# Tuning a minibinder against a DUF3305 protein

The surface covered by this binder combined a loop near the target's N-terminus, a strand tryptophan, a second loop bearing histidine and glutamine, and an alanine-rich helical face. The target was a DUF3305 domain-containing protein from Oceanospirillaceae, and the 90-residue minibinder met it with helices 1 and 3.

Target sequence: MTQAHTPTLNLWHLWLRLDKKVSLSRGWESIQWQVAEVSHQPLQHADAVPLQLQLYRDERSAYRFNLSSQAPKLFVICEEREEGMIPRIISACQDEAADYMDAGQPVLDLPMPAAIHAWIEAFMAHHGEWVDPRDAKRRMRGQPREEPQHE

Starting binder: LLPQATAVFNEFVDLIPENSRSPKAIEKIYKKKSKQLKKLLKMAQDDPDTSPEDIQGIKELIFIAKAIYRHNYRMAKEALAEAKRLGLNN

Computed backbone of the complex, before any changes:
């Protein structure tokens, strides 16, 4: 367990705990994983996992799309193991989540916490919402970009 | 001083969900926490042992806290107005 991380304009740590939900449908038991708890500070639960929510300037259009929806969400890409479901990546970009789903990885979602919503708005306001046409190509690859260094 | 500023910021964020329908509560909390953060920034700027990176970190927390306040104050006002409309129109 690590200490709380100081958020920056483009990086915020979240602690997530997944839980399984058993339901019956037409006489069949099914196990459905869900995000049971999300926190901006370390959780005391043994199953809690820290994840880094990273924002990238070339994904701003995807963030606007998410934030403009009726129910903004965060997406949690997971790895299924014998011991259960392990969260690995958290993203605000629906296209990234869809790419992982197409590749066969489990993806969960959760309602976007209000502080995270506001934080993403702050990120976009700081960098502007205009996207250089040359920068738009970055989304075609689905890979994050490192921000330029400056003083 | 950055760890102290981080603690103040986290306290602010943690109070948002339980006050989500009260614009007055959100405003009161923000005014208190913002004042604390701005005091810590001034202390950091006056402290020769505080790195420029830590000073920038506190400035970013202040910027983010203001954004969180503005967004959640508006949301709380809308939630309160919606509750009044439903109570009046039933």
């Amino acid at each position: 367990m690590t200490q709380a991380h100081t958020p920056t304009l483009n990086l915020w740590h979240l602690w997530l705990r997944l839980d399984k939900k058993v339901s019956l449908s037409r006489g069949w038991e099914s196990i459905q994983w869900q995000v049971a708890e999300v926190s901006h500070q370390p959780l005391q639960h043994a199953d809690a996992v820290p994840l880094q929510l990273q924002l990238y300037r070339d994904e701003r259009s995807a963030y606007r799309f998410n934030l403009s929806s009726q129910a903004p969400k965060l997406f949690v890409i997971c790895e299924e193991r014998e011991e259960g479901m392990i969260p690995r990546i958290i993203s605000a970009c629906q296209d990234e989540a869809a790419d992982y789903m197409d590749a066969g990885q489990p993806v969960l979602d959760l309602p976007m916490p209000a502080a995270i919503h506001a934080w993403i708005e702050a990120f976009m306001a700081h960098h502007g919402e205009w996207v250089d046409p040359r920068d738009a190509k970055r989304r075609m690859r689905g890979q994050p970009r490192e921000e330029p260094q400056h003083e | 001083l950055l760890p102290q500023a981080t603690a103040v910021f986290n306290e602010f964020v943690d109070l948002i969900p339980e006050n989500s329908r009260s614009p007055k509560a959100i405003e009161k909390i923000y005014k208190k926490k913002s004042k604390q953060l701005k005091k810590l920034l001034k202390m950091a700027q006056d402290d020769p042992d505080t790195s420029p990176e830590d000073i920038q970190g506190i400035k970013e927390l202040i910027f983010i806290a203001k954004a969180i306040y503005r967004h959640n104050y508006r949301m709380a006002k809308e939630a309160l107005a919606e509750a009044k409309r439903l109570g009046l129109n039933n």

All structures were computed, and every binding outcome was a prediction rather than a measurement. Each round made substitutions in the running best, initially the starting binder. Residues belong to the binder unless marked as the target's.

## Round 1: Phe9Tyr/Asn10Lys

On helix 1, Phe9 rested against target Pro7 and Trp12, and Asn10 against target Gln41. The variant came out far behind in the prediction and could not be placed reliably. Tyrosine's hydroxyl may have suited the nonpolar patch poorly, though the lysine could also have been responsible.

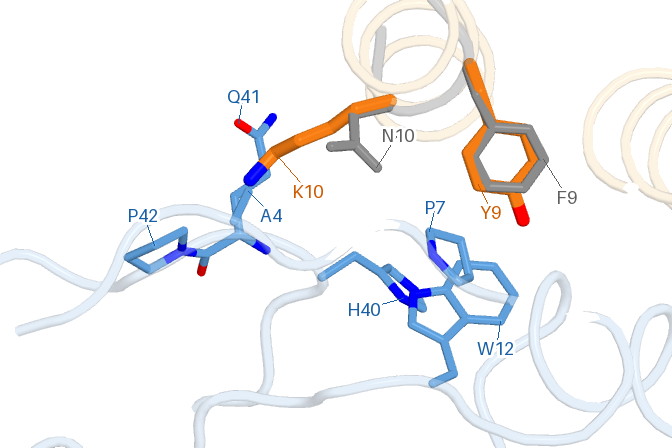
Phe9Tyr/Asn10Lys laid onto the earlier pose, with old side chains gray, new ones orange, and target residues including Pro7, Trp12 and Gln41 blue. Each close-up shows one of several predicted models, with close polar atoms joined by dashes; the text counts only contacts that most of the models share.

## Round 2: Glu60Leu/Ile68Glu/Asn72Leu

On helix 3, Glu60 hydrogen-bonded to the backbone of target Leu9. Ile68 contacted target Trp12, Ala115 and Ala118, while Asn72 grazed target Ala114, Ala115 and Ala118. Predicted binding was far worse, with no dependable pose. Leucine's side chain cannot form Glu60's hydrogen bond, and Glu68 probably put a charge in nonpolar surroundings.

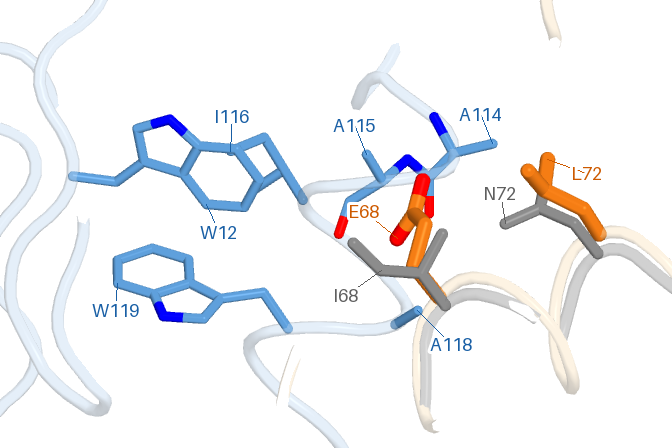
Ile68Glu/Asn72Leu laid onto the earlier pose, near target Trp12, Ala114, Ala115 and Ala118.

## Round 3: Glu60Ala/His71Asn

Glu60 held the backbone of target Leu9, and His71, farther along helix 3, lay against target His117 and Ala118. This pair was predicted to bind far worse. Ala60 made no lasting contact and Asn71 reached only target Ala118, suggesting that both side chains were too short.

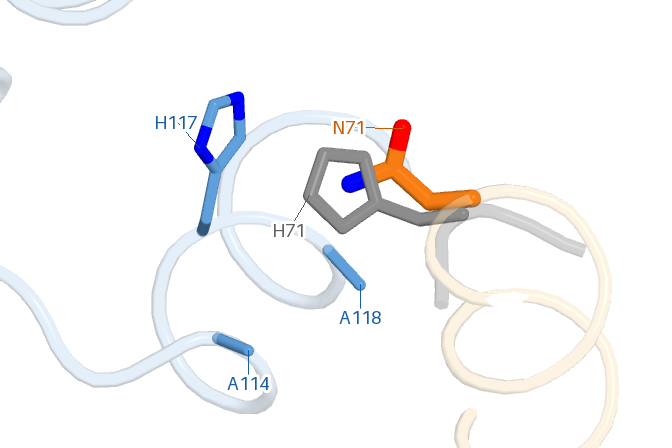
His71Asn beside target His117 and Ala118.

## Round 4: Phe63Ile/Ile64Tyr/His71Asn

In helix 3, Phe63 touched target Leu9, Ala122 and His126; Ile64 touched target Thr8, Leu9 and Trp119; and His71 met target His117 and Ala118. The prediction put the variant far behind. Its placement was uncertain, perhaps because tyrosine crowded a site that fitted isoleucine.

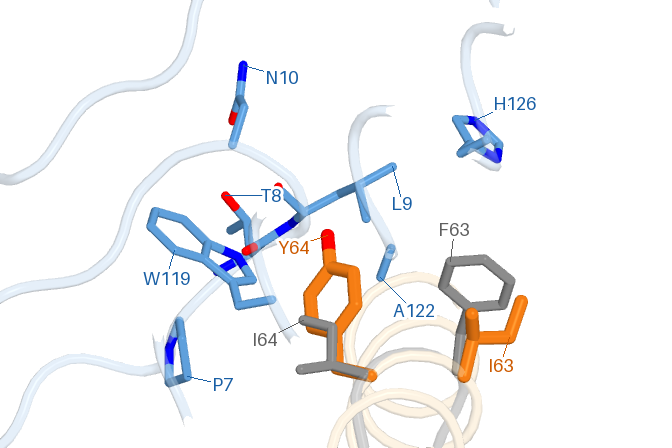
Phe63Ile/Ile64Tyr laid onto the earlier pose, near target Leu9, Trp119, Ala122 and His126.

## Round 5: Val13Phe/Ile64Val/Ala67Leu

Val13 on helix 1 sat against target Trp12 and His40, Ile64 met target Thr8, Leu9 and Trp119, and Ala67 brushed target Ala118 and Ala122. The design was predicted to bind far worse. No clear pose emerged; extra bulk at positions 13 and 67 may have held the helices off the target.

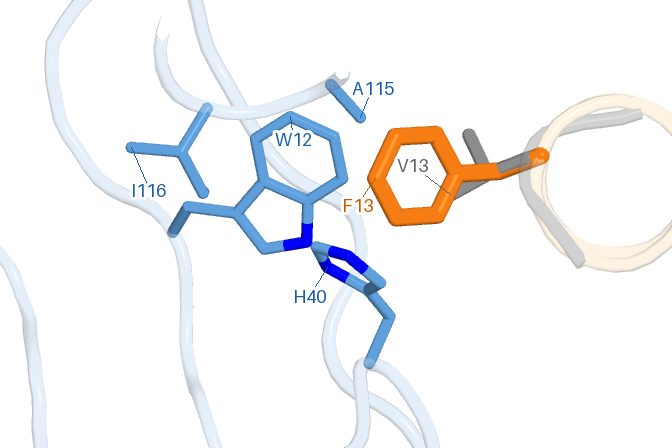
Val13Phe laid onto the earlier pose, near target Trp12 and His40.

## Round 6: Leu61Met/Phe63Leu

Leu61 on helix 3 contacted target Thr6 and Pro7, while Phe63 spanned target Leu9, Ala122 and His126. The variant came out behind in the prediction. Met61 kept both partners, but Leu63 held none consistently, and binder Leu2 lost target Thr6. The missing aromatic ring was the likelier cause.

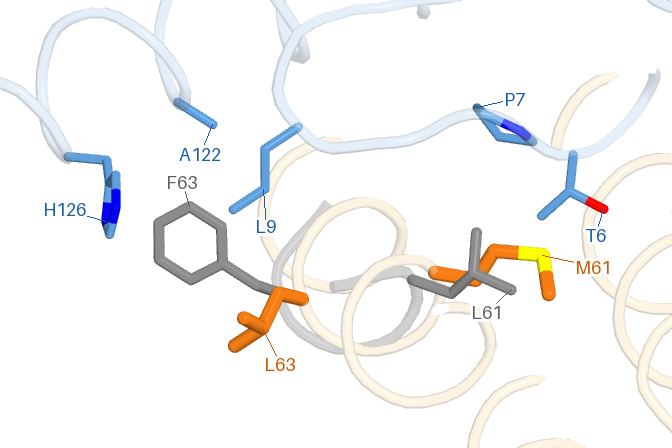
Leu61Met/Phe63Leu with target Thr6, Pro7, Leu9, Ala122 and His126.

## Round 7: Glu60Lys/His71Arg

Glu60 bonded to the backbone of target Leu9, and His71 leaned on target His117 and Ala118. Predicted binding was worse. Arg71 kept both partners, adding a hydrogen bond to target His117 and a salt bridge to target Glu121, and Val13 gained target Ala115. However, Lys60 made no stable contact and Phe63 lost target Ala122. These losses apparently outweighed the gains.

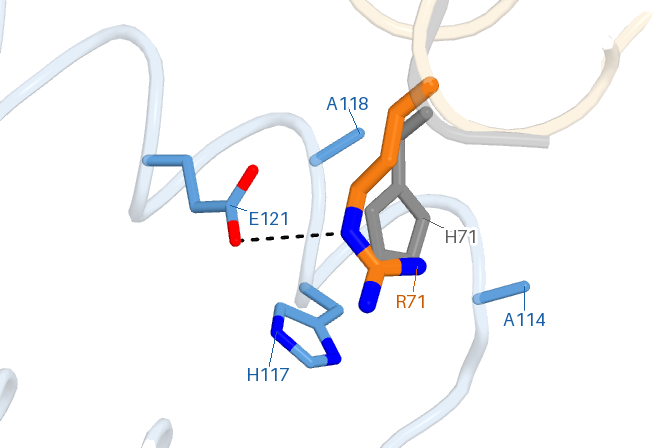
His71Arg with target His117, Ala118 and Glu121.

## Round 8: Asp14Thr/Glu60Lys/Ile64Val

Asp14 on helix 1 hydrogen-bonded to target Gln41 and Glu60 to target Leu9, while Ile64 met target Thr8, Leu9 and Trp119. The combination fell far behind in the prediction, without a trustworthy pose. Replacing both acidic hydrogen-bond acceptors while trimming a nonpolar side chain probably removed too much support.

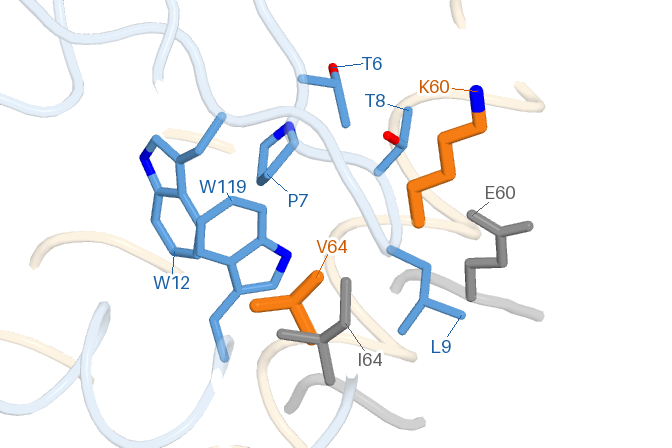
Glu60Lys/Ile64Val near target Thr8, Leu9 and Trp119.

## Round 9: Thr6Pro/Ala67Gly

Binder Thr6, on helix 1, touched and hydrogen-bonded to target Thr6; Ala67 skimmed target Ala118 and Ala122. The variant was predicted to bind far worse, and its position was unresolved. Proline and glycine both tend to destabilize helices, which may have compounded the loss of threonine's hydroxyl.

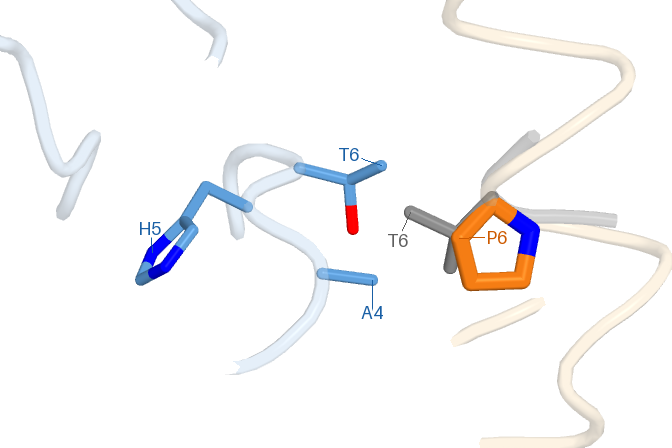
Binder Thr6Pro beside target Ala4, His5 and Thr6.

## Round 10: Leu2Trp/Asp14Ala

Leu2, at the start of helix 1, touched target Thr6, and Asp14 bonded to target Gln41. This design came out far behind in the prediction. Trp2 reached target His5 and Thr6, Ala14 had no steady partner, and the binder shifted. Val13 gained target Ala115 and Ile64 gained target Pro7, but binder Thr6 lost its hydrogen bond and Phe63 lost target Ala122 and His126. The shift seemingly cost more than it supplied.

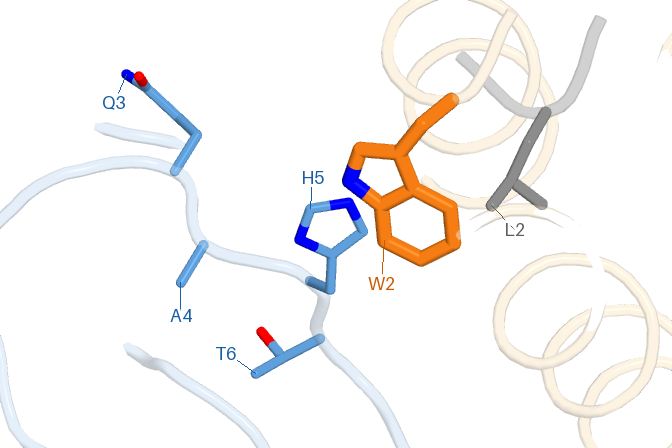
Leu2Trp beside target His5 and Thr6.

## Round 11: Ile64Phe/Ile68Val

Ile64 nestled against target Thr8, Leu9 and Trp119, and Ile68 against target Trp12, Ala115 and Ala118. Predicted binding was far worse, with no reliable placement. Both replacements were hydrophobic, so size and shape probably mattered as well.

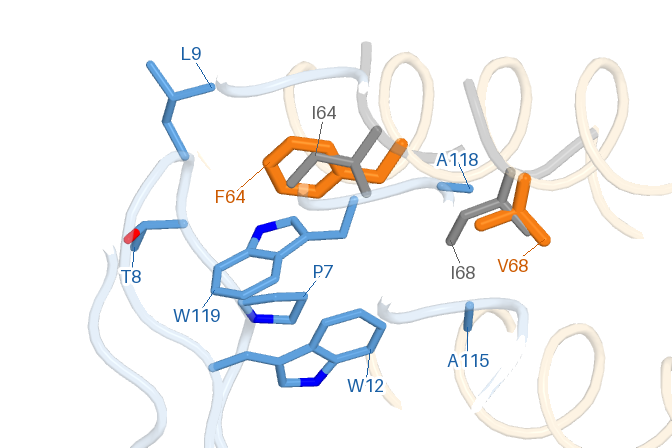
Ile64Phe/Ile68Val with target Leu9, Trp12, Ala115 and Trp119.

## Round 12: Asp14Phe/Glu60Asp/Ile68Thr

Asp14 and Glu60 bonded to target Gln41 and Leu9, respectively, and Ile68 covered target Trp12, Ala115 and Ala118. The prediction left this variant far behind and its pose in doubt. Aspartate may have lacked glutamate's reach, although losing Asp14's bond or making position 68 polar could also explain it.

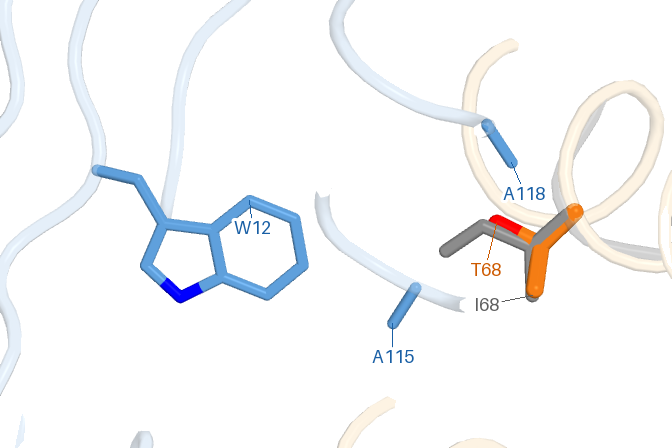
Ile68Thr near target Trp12, Ala115 and Ala118.

## Round 13: Val13Pro/Asp14Thr/Leu61Ile

Val13 contacted target Trp12 and His40, Asp14 bonded to target Gln41, and Leu61 lay on target Thr6 and Pro7. The design was predicted to bind far worse. No convincing arrangement emerged, possibly because proline distorted helix 1.

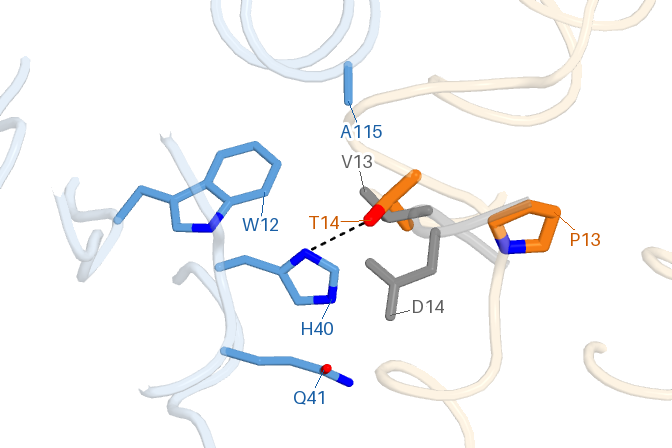
Val13Pro/Asp14Thr near target Trp12, His40 and Gln41.

## Round 14: Ile64Met/His71Ser

Ile64 met target Thr8, Leu9 and Trp119, and His71 met target His117 and Ala118. The pair came out far behind in the prediction. Met64 added target Pro7 and Val13 gained target Ala115, but Ser71 lost target His117 and Phe63 lost target Ala122. Glu60 touched target Leu9 without its hydrogen bond. The new packing apparently could not replace those interactions.

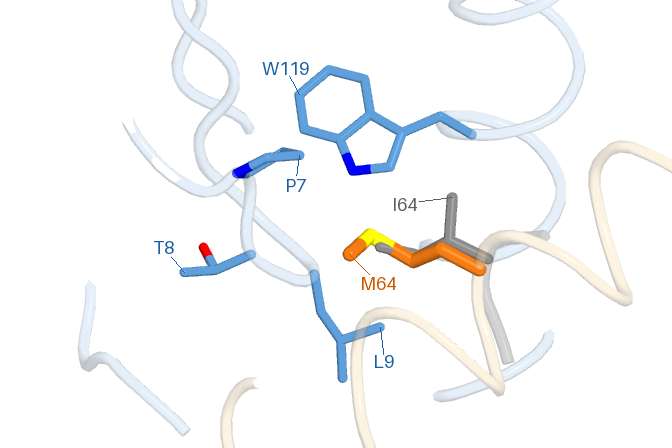
Ile64Met with target Pro7, Thr8, Leu9 and Trp119.

## Round 15: His71Leu/Glu78Arg

His71 rested on target His117 and Ala118, whereas Glu78, also on helix 3, had no regular target partner. The variant was predicted to bind better and became the running best. Leu71 kept both partners, Arg78 made no steady contact, and Ile68 lost target Trp12. Leucine may have been easier to bury than histidine, but the contacts did not explain the gain, and neither substitution was tested alone.

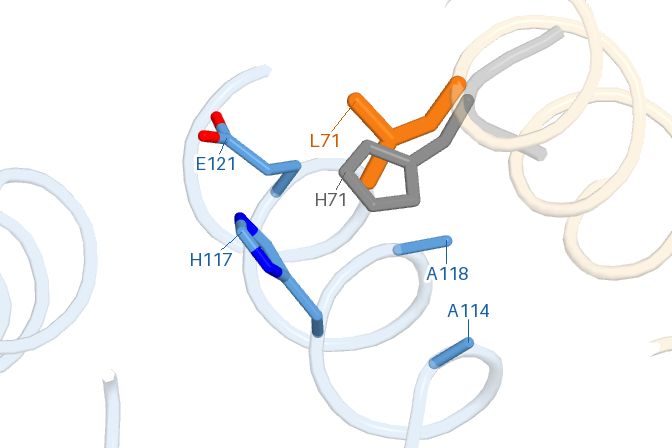
His71Leu beside target His117, Ala118 and Glu121.

## Round 16: Ile16Val/Pro17Ala/Met75Leu

Ile16 on helix 1 grazed target Ala114; neighboring Pro17 and helix 3's Met75 made no sustained target contact. The design came out ahead in the prediction, and all three substitutions joined the running best. Val16 and Ala17 had no steady partners, and Leu75 only brushed target Ala114, yet Asn10 and Asp14 gained hydrogen bonds to target His40. Removing proline may have let helix 1 settle, though its effect was not isolated.

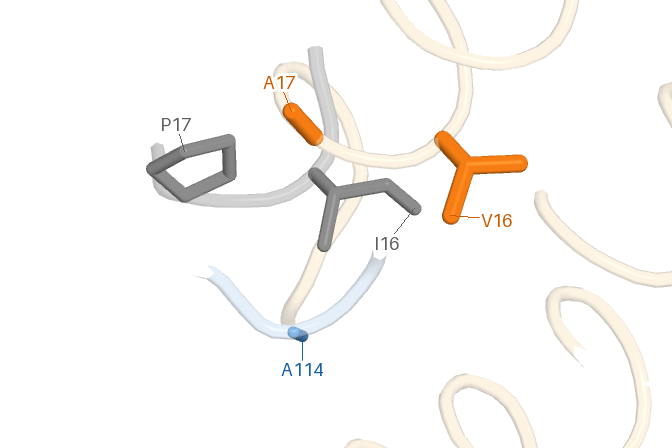
Ile16Val/Pro17Ala near target Ala114.

## Round 17: Val13Phe/Ile68Ser

Val13 touched target Trp12 and His40, and Ile68 touched target Ala115 and Ala118. Predicted binding was far worse than for the running best, with no secure pose. Phenylalanine may again have been too large, while serine probably gave up nonpolar packing.

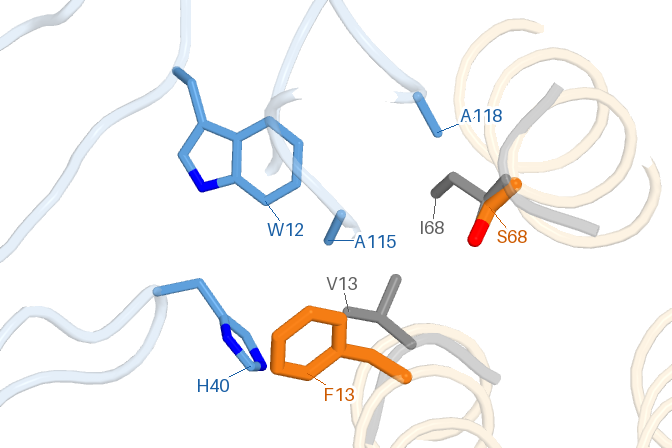
Val13Phe/Ile68Ser with target Trp12, His40, Ala115 and Ala118.

## Round 18: Phe9Gln/Asp14Met/Phe63Asp

Phe9 covered target Pro7 and Trp12, Asp14 bonded to target His40 and Gln41, and Phe63 spanned target Leu9, Ala122 and His126. The variant landed far behind in the prediction and could not be positioned with confidence. Making both aromatic sites polar, and the polar site hydrophobic, likely mismatched the surface.

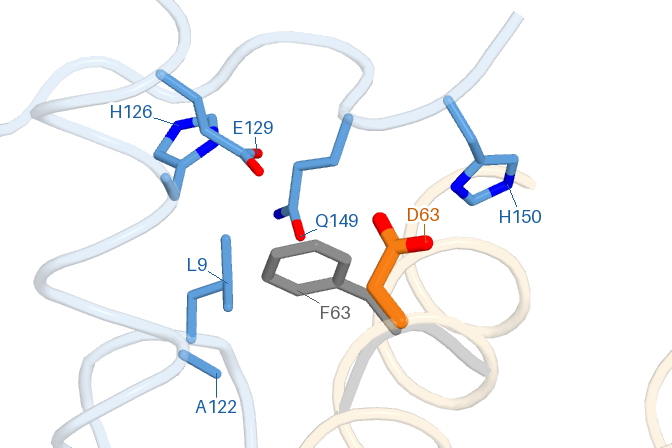
Phe63Asp laid onto the earlier pose, near target Leu9, Ala122 and His126.

## The overall best

The design from round 16 carried Ile16Val/Pro17Ala/His71Leu/Met75Leu/Glu78Arg. It was predicted to bind far better than the start, with a confidently modelled interface.

Final binder: LLPQATAVFNEFVDLVAENSRSPKAIEKIYKKKSKQLKKLLKMAQDDPDTSPEDIQGIKELIFIAKAIYRLNYRLAKRALAEAKRLGLNN

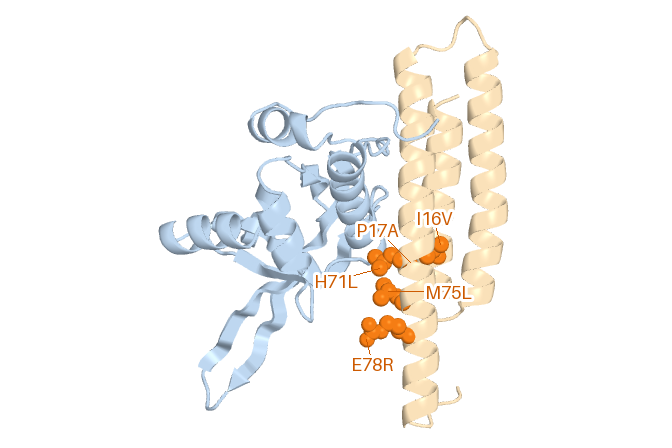
The final complex, with the target pale blue, the binder pale orange, and side chains that differ from the start as orange spheres.

## What this target wants

The predictions favored a closely fitted hydrophobic center. On helix 1, aromatic Phe9 and compact Val13 covered target Trp12. On helix 3, Leu61 met target Thr6 and Pro7, aromatic Phe63 reached from target Leu9 to His126, and branched Ile64 met target Leu9 and Trp119. Small Ala67 and aliphatic Ile68 and Leu71 surrounded target Ala118.

Around that center, they favored keeping hydrogen-bonding side chains: binder Thr6 to target Thr6, Glu60 to the backbone of target Leu9, Asn10 to target His40, and Asp14 to target His40 and Gln41.

Substitutions always came in groups, so lessons about single positions remain inferences. The predictions disfavored variants that replaced Asp14 or Glu60, removed the Phe63 ring, resized Ile64, enlarged Val13, made position 68 smaller or polar, put a short polar residue at 71, or introduced proline into helix 1. The favored designs preserved the central residues, placed leucine at 71, and adjusted positions at or beyond the rim.